Client: The target is a UspA domain-containing protein.

Target sequence: MKRILIPVDGSRHAVHAVRAMLDARAYDPVERVELLTVQVPLQAGKIGRGLSQADIDAYHQEEGEAALRDASALLAEAGVAFGERIEIGAAAETIARVAAEIDADEIYMGTRGLGSVAALFLGSVATKVLHLTELPVTLVK

Starting binder: DSDAEVYDEEGRLAVTIELLTLPNGDVIAPLRFDFGGRTVVHLIKRRREDILGEIIAFLKRHEFAPDVTEDARRQVEEILAQ

Structure prediction before any mutation:
């Protein structure tokens, strides 16, 4: 049975990736899913000098919870064991690190486009992830 | 870089497979197919000597017809021989 990492950003493409993973269970049994959202660090200098670290942490927590909401609901409805993780940092590097930490077998990611391989603009994140890990990556539109 | 287009017995495109060689000699193989009413691309990265076995194992696990899998093998072997 497989452990699956699914990075999510709150978009419909992230939801499509979860649904594709749920459908794939017919051929490839899933032990558990880790949902991961990677938040871009809040730049205090651009917002002003009045933010405490507690304010910054609350912002990232709230944004991360919003990004996870729809994907978590789908997994809960399907009865799939899953965990949630909110990280702050560079997306591809964080995805590869978390995949190793949870001993993932596969990564599912949403994407806005799927062209031919020569015109496959793997989102810059997916391309970087593929370079940083030996895990297979499944892209879903 | 070259691709394989593999059709089923009804003449419908079952899967497209490309092979992209990286500077370090590893090969990326995007496998594009329809699944659950969606277009999906499964990306595998392996050493050149291992990529064919991984492609075939994937096709068998997803229960592609044996003739599709064998044609995929033939086309991929042809690309790898270039």
């Amino acid at each position: 049975m497989k452990r699956i990492l699914i990075p999510v950003d709150g978009s419909r493409h992230a939801v499509h990736a979860v649904r594709a993973m749920l459908d794939a269970r017919a051929y490839d049994p899933v032990e558990r899913v880790e949902l991961l959202t990677v938040q871009v660090p809040l730049q205090a200098g651009k917002i002003g000098r009045g933010l405490s670290q507690a304010d910054i942490d609350a912002y990232h927590q709230e944004e991360g919870e919003a990004a996870l909401r729809d994907a978590s609901a789908l997994l809960a409805e399907a009865g799939v064991a899953f965990g949630e993780r909110i990280e702050i940092g560079a997306a591809a590097e964080t995805i590869a690190r978390v995949a190793a930490e949870i001993d993932a077998d596969e990564i599912y990611m949403g994407t806005r486009g799927l062209g031919s391989v020569a015109a496959l603009f793997l989102g810059s994140v997916a391309t970087k992830v593929l370079h940083l890990t030996e895990l297979p990556v499944t892209l879903v539109k | 870089d070259s691709d394989a287009e593999v059709y089923d017995e009804e003449g419908r495109l079952a899967v497209t497979i490309e092979l992209l060689t990286l500077p370090n000699g590893d090969v990326i193989a995007p496998l594009r197919f329809d699944f659950g009413g969606r277009t999906v691309v499964h990306l595998i990265k392996r050493r050149r000597e291992d990529i064919l076995g991984e492609i075939i194992a994937f096709l068998k696990r997803h229960e592609f017809a044996p003739d599709v899998t064998e044609d995929a093998r033939r086309q991929v072997e042809e690309i790898l021989a270039q």

Consultant: Every structure and effect described here is a model's prediction, plausible but untested by experiment.

Client: The first variant changes the binder's E to R at position 18 and K to F at position 45. E18 rests against target V117. K45 hydrogen-bonds to the target backbone at L130, H131 and T133, leans on L130 and forms a salt bridge with E134.

Consultant: Predicted binding is far weaker, with no reliable placement of the binder. Phenylalanine cannot supply lysine's charge or hydrogen bonds, a likely cost, though either substitution could be responsible.

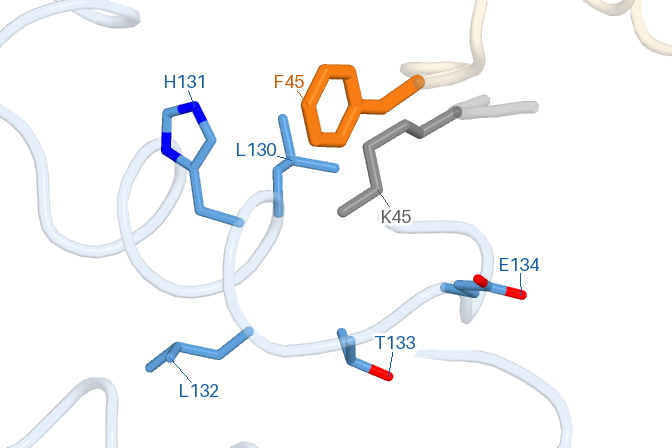
K to F at binder position 45, with the old side chain gray, the new one orange and target L130 to E134 blue. These views use one predicted model apiece and draw its polar contacts as dashes; the text counts only contacts that most of the models share.

Client: What about R to I at position 32 with R to K at position 38? Binder R32 hydrogen-bonds to the backbone of target L114 and G115, while R38 lies against target R19 and A20 and pairs with D23.

Consultant: Together they are predicted to weaken binding greatly. No dependable complex forms. Lysine keeps its position's charge, whereas an isoleucine side chain cannot hydrogen-bond, so I suspect position 32 more.

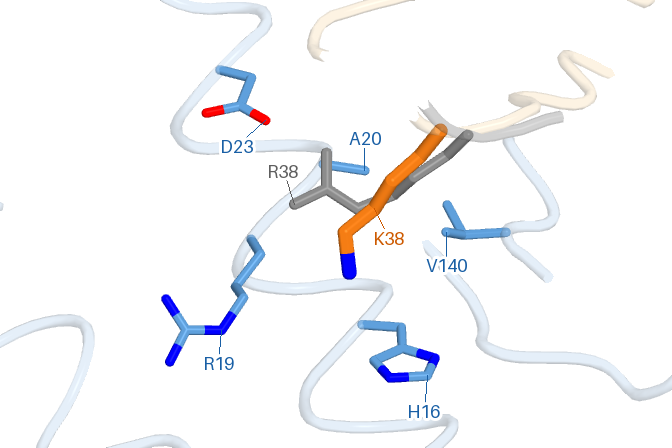
R to K at position 38, near target R19, A20 and D23.

Client: Next is L to A at position 22 with L to R at position 43. Binder L22 grazes target H131. L43 nestles among target L122, L130, V137 and L139, its backbone hydrogen-bonded to that of V137.

Consultant: Expected binding weakens sharply, and the binder's position becomes uncertain. Burying a charge in that hydrophobic patch is probably costly, although this pair doesn't isolate it.

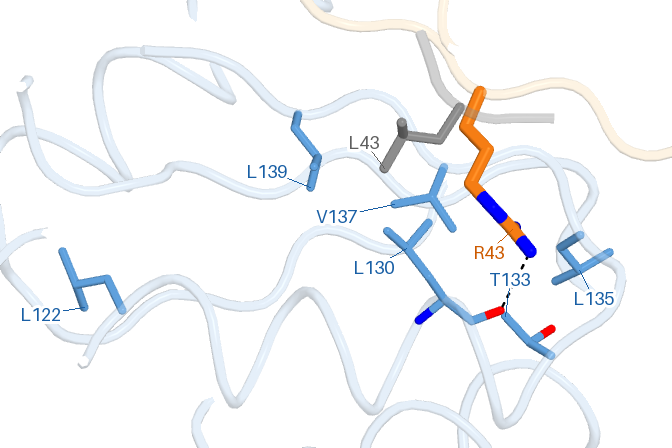
L to R at position 43, among target L122, L130, V137 and L139.

Client: And L to W at position 43 alone, in that same patch?

Consultant: That too is predicted to weaken binding greatly, leaving no convincing bound arrangement. Being hydrophobic seems insufficient here: tryptophan is probably too bulky for the space beside the paired strands.

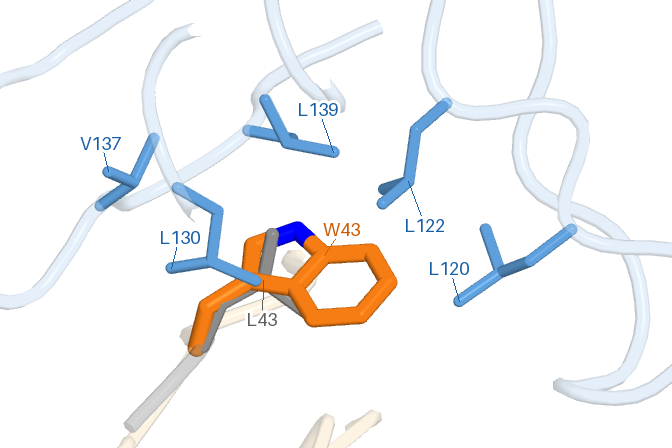
L to W at position 43, with target L122, L130, V137 and L139.

Client: How does H to R at position 62 fare? This histidine, in the binder's helix, only brushes target Y27.

Consultant: It is predicted to strengthen binding greatly, and the variant becomes the working design. R62 lies against target Y27, forms a salt bridge with D28 and hydrogen-bonds to Y108. Arginine's length and charge likely let it reach partners that histidine misses. Elsewhere, binder P30 gains contact with target F121.

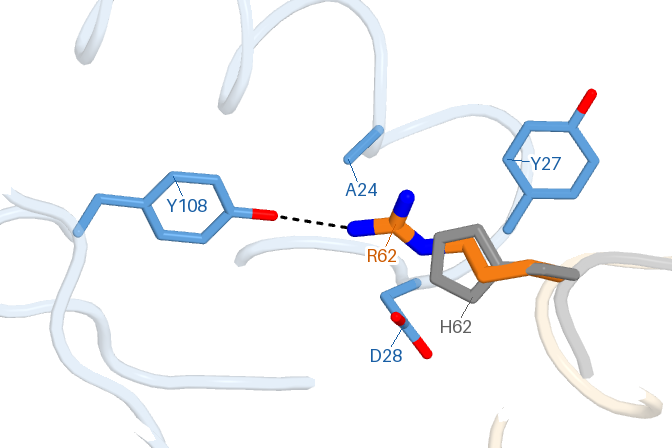
H to R at position 62, near target Y27, D28 and Y108.

Client: On that background, take E to G at position 18 and G to H at position 36. Binder E18 touches target V117, and G36, in a loop, hardly reaches target D23.

Consultant: Modelled binding strengthens, so both substitutions join the working design. H36 settles against target D23, while G18 has no lasting contact. The gain may come from the added surface at 36, the removal of glutamate beside a hydrophobic residue, or both.

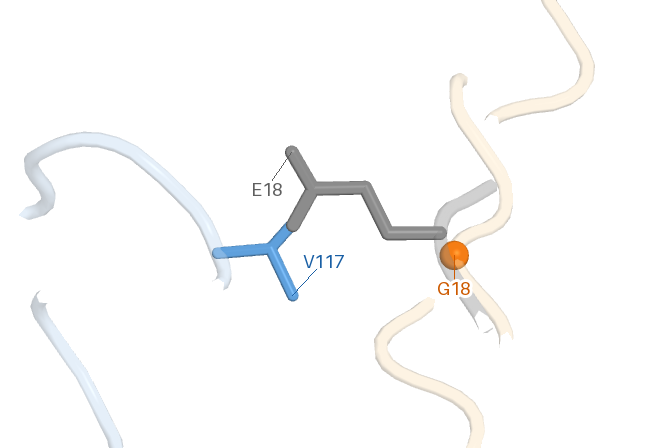
E to G at position 18, beside target V117.

Client: Now H to F at position 36 with R to A at position 62. In the working design, H36 touches target D23, and R62 contacts target Y27 and Y108.

Consultant: The pair is predicted to weaken binding. F36 still meets target D23, but A62 makes no consistent contact. Losing arginine's packing and hydrogen bond is the likelier cause, though phenylalanine beside an acid may contribute.

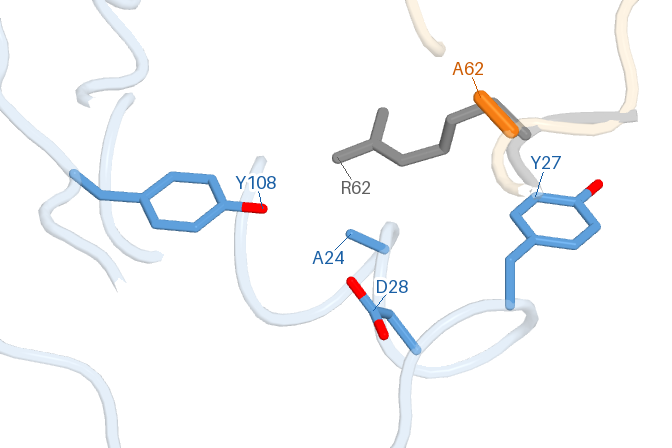
R to A at position 62, near target Y27, D28 and Y108.

Client: What of D to I at position 3, a binder loop residue with no regular partner on the target?

Consultant: Predicted binding is essentially unchanged, so D3 stays. I3 does reach target A118, but such a small peripheral contact probably adds little.

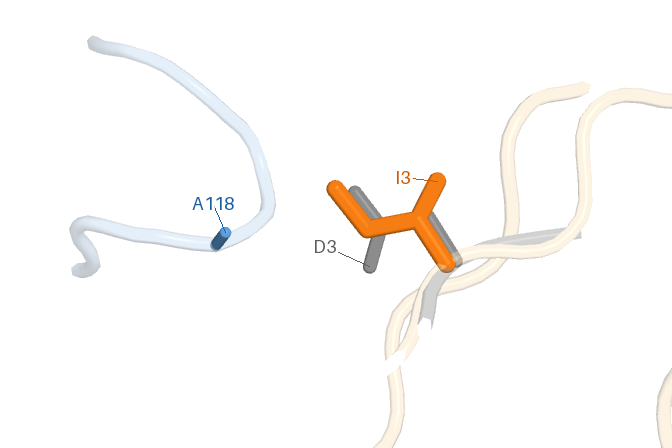
D to I at position 3, beside target A118.

Client: Consider R to Q at position 38 with K to T at position 45. Binder R38 now only skims target H16, R19, V140 and K141. K45 retains its hydrogen bonds to the target backbone and its salt bridge with E134.

Consultant: Binding is expected to weaken. Q38 hydrogen-bonds to the backbone of target H16 and touches V140, but T45 scarcely reaches target E134, and binder H42 loses contact with target P136. Threonine, short and neutral, likely gives up more than glutamine adds.

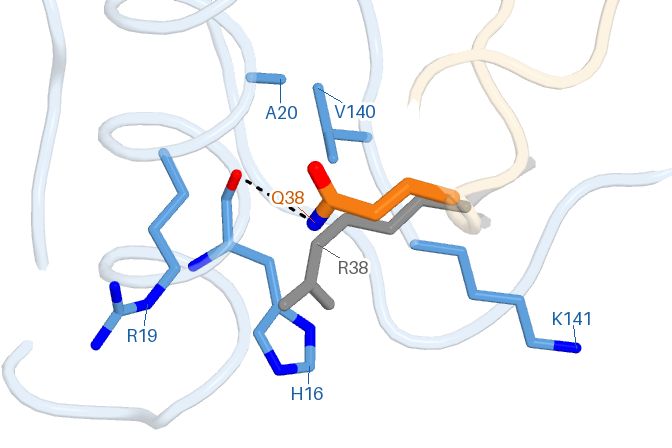
R to Q at position 38, near target H16, R19 and V140.

Client: And D to P at position 1? That aspartate, at the binder's tip, has no stable target contact.

Consultant: The prediction stays about level, and the substitution isn't kept. Proline finds no steady partner either, presumably because this end lies outside the interface.

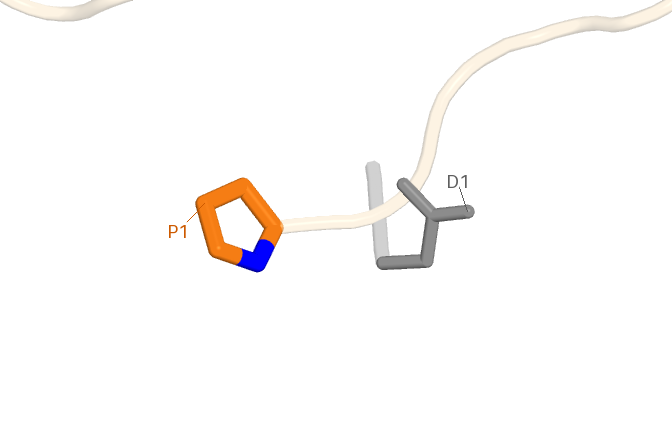
D to P at position 1, with no target residue close enough to show.

Client: Suppose those two noncontacting aspartates change together, D to P at position 1 and D to I at position 3?

Consultant: Modelled binding again hardly moves, and the working design stands. I3 touches target A118 and P1 remains free, with no sign that they cooperate.

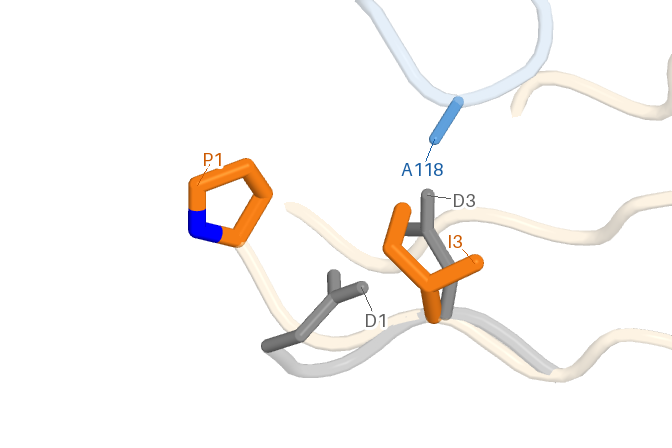
D to P at position 1 and D to I at position 3, with target A118.

Client: Another variant has L to H at position 22 and H to Y at position 42. Binder L22 now rests on target H131, while H42 sits against target P136 and hydrogen-bonds to T138.

Consultant: No appreciable change in binding is predicted, so neither is carried forward. H22 adds a hydrogen bond to target H131, while Y42 keeps target P136 but loses the bond to T138. Binder V40 and I44 also pick up target V140 and P136, respectively. The gains and the loss may roughly cancel.

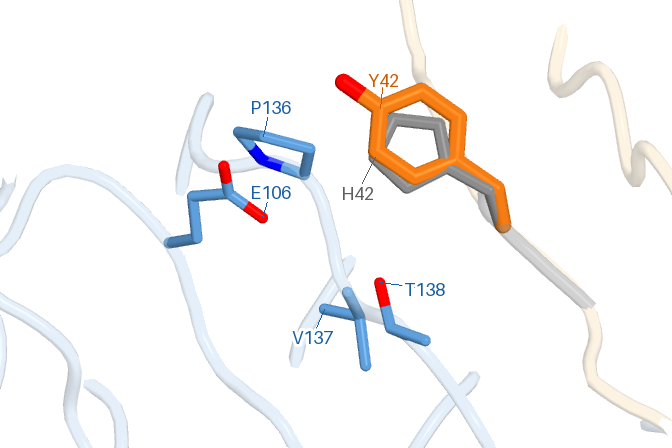
H to Y at position 42, near target P136, V137 and T138.

Client: What happens with L to D at position 22 and L to R at position 43? The first leucine contacts target H131, the second target L130, V137 and L139.

Consultant: The model predicts much weaker binding and cannot place the binder with confidence. Both variants containing R43 behave this way, which points to buried charge, though each also alters position 22.

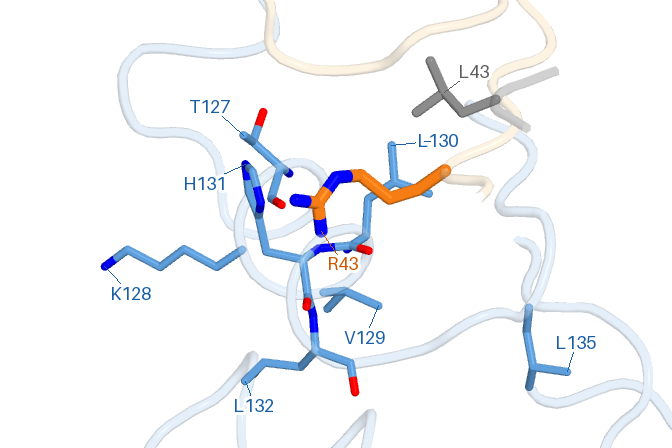
L to R at position 43, with target T127 to L132 and L135.

Client: Then how about replacing only that leucine, L to K at position 43?

Consultant: A large weakening is predicted. K43 keeps the backbone bond to target V137 and still touches L130, but no longer packs against V137 or L139. Binder K45 also loses its packing against target L130. Strand pairing apparently cannot compensate for a charged side chain in this hydrophobic patch.

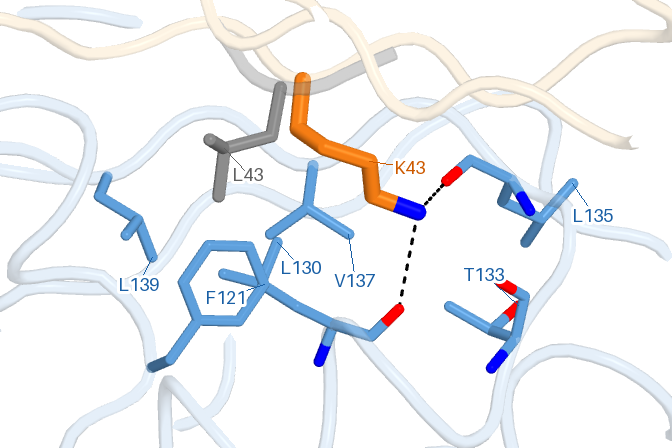
L to K at position 43, among target L130, V137 and L139.

Client: Take R to L at position 32 with V to E at position 40. Binder R32 bonds to the backbone of target L114 and G115, and V40 lightly touches target T138, L139 and V140.

Consultant: These are predicted to weaken binding severely, and no trustworthy complex emerges. As in the earlier variant lacking R32, lost hydrogen bonds are a plausible cause, but glutamate could also disturb the strand pairing.

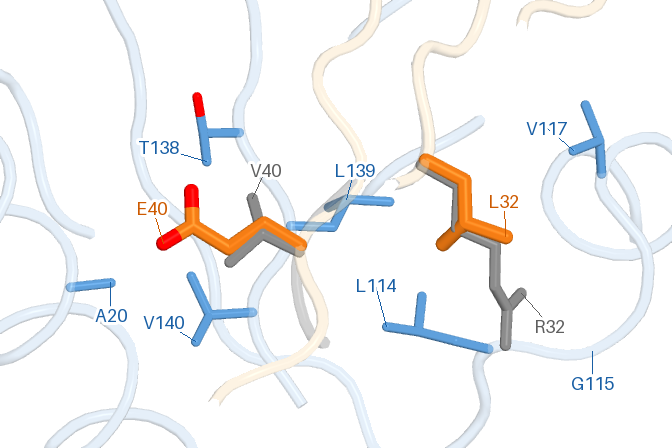
R to L at position 32 and V to E at position 40, near target L114, G115 and T138 to V140.

Client: And F to Y at position 35? The binder's ring lies against D23, A24 and Y27 on a target helix.

Consultant: Predicted binding weakens, so F35 stays. Y35 keeps those neighbours and adds a hydrogen bond to the backbone of target D23, so the contacts don't explain the result. Perhaps stripping water from the hydroxyl costs more than the bond returns.

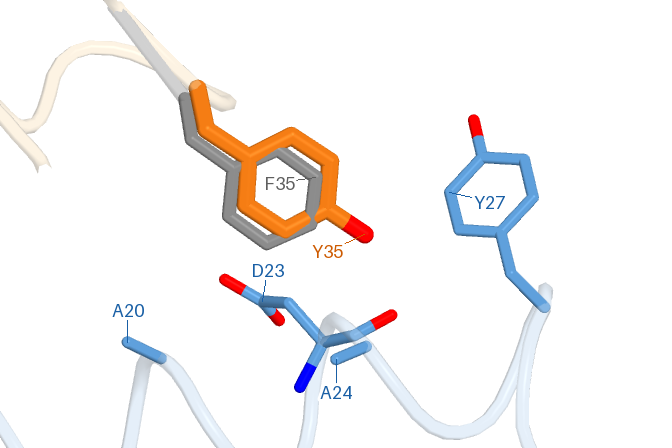
F to Y at position 35, beside target D23, A24 and Y27.

Client: Which design comes out best overall?

Consultant: The one carrying H to R at position 62, E to G at position 18 and G to H at position 36. It is predicted to bind far more strongly than the start, with a confidently modelled interface.

Its sequence: DSDAEVYDEEGRLAVTIGLLTLPNGDVIAPLRFDFHGRTVVHLIKRRREDILGEIIAFLKRREFAPDVTEDARRQVEEILAQ

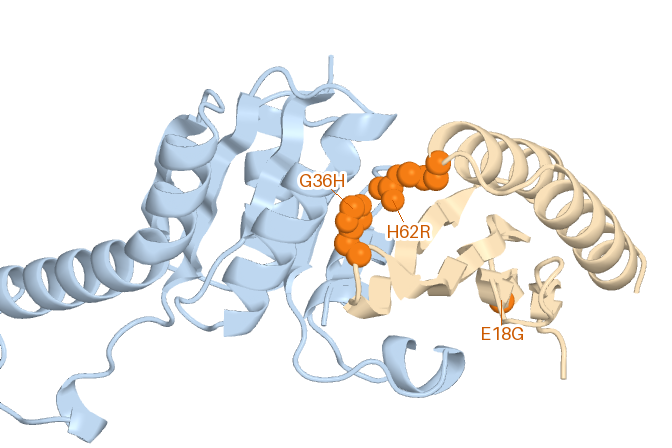
The whole final complex, with the target pale blue, the binder pale orange and side chains that differ from the start as orange spheres.

Client: So what does this target want from a binder?

Consultant: The predictions favor a binder strand whose T39, V41 and L43 pair, backbone to backbone, with target K141, L139 and V137. Position 43 appears to need a medium-sized hydrophobic side chain, with leucine preferred over tryptophan or lysine. On either side, they favor long, positive hydrogen-bond donors: R32 for the target backbone at L114 and G115, and K45 for target L130, H131, T133 and E134. The evidence for those two comes only from paired substitutions.

Around target Y27, the model prefers phenylalanine at binder position 35 and arginine at 62, the clearest single gain. Binder G18 and H36 are supported only as a pair, and substitutions at positions 1 and 3 make little difference. To preserve predicted binding, avoid charge or extra bulk at 43, a hydroxyl on the ring at 35, and uncharged replacements at 32, 45 and 62.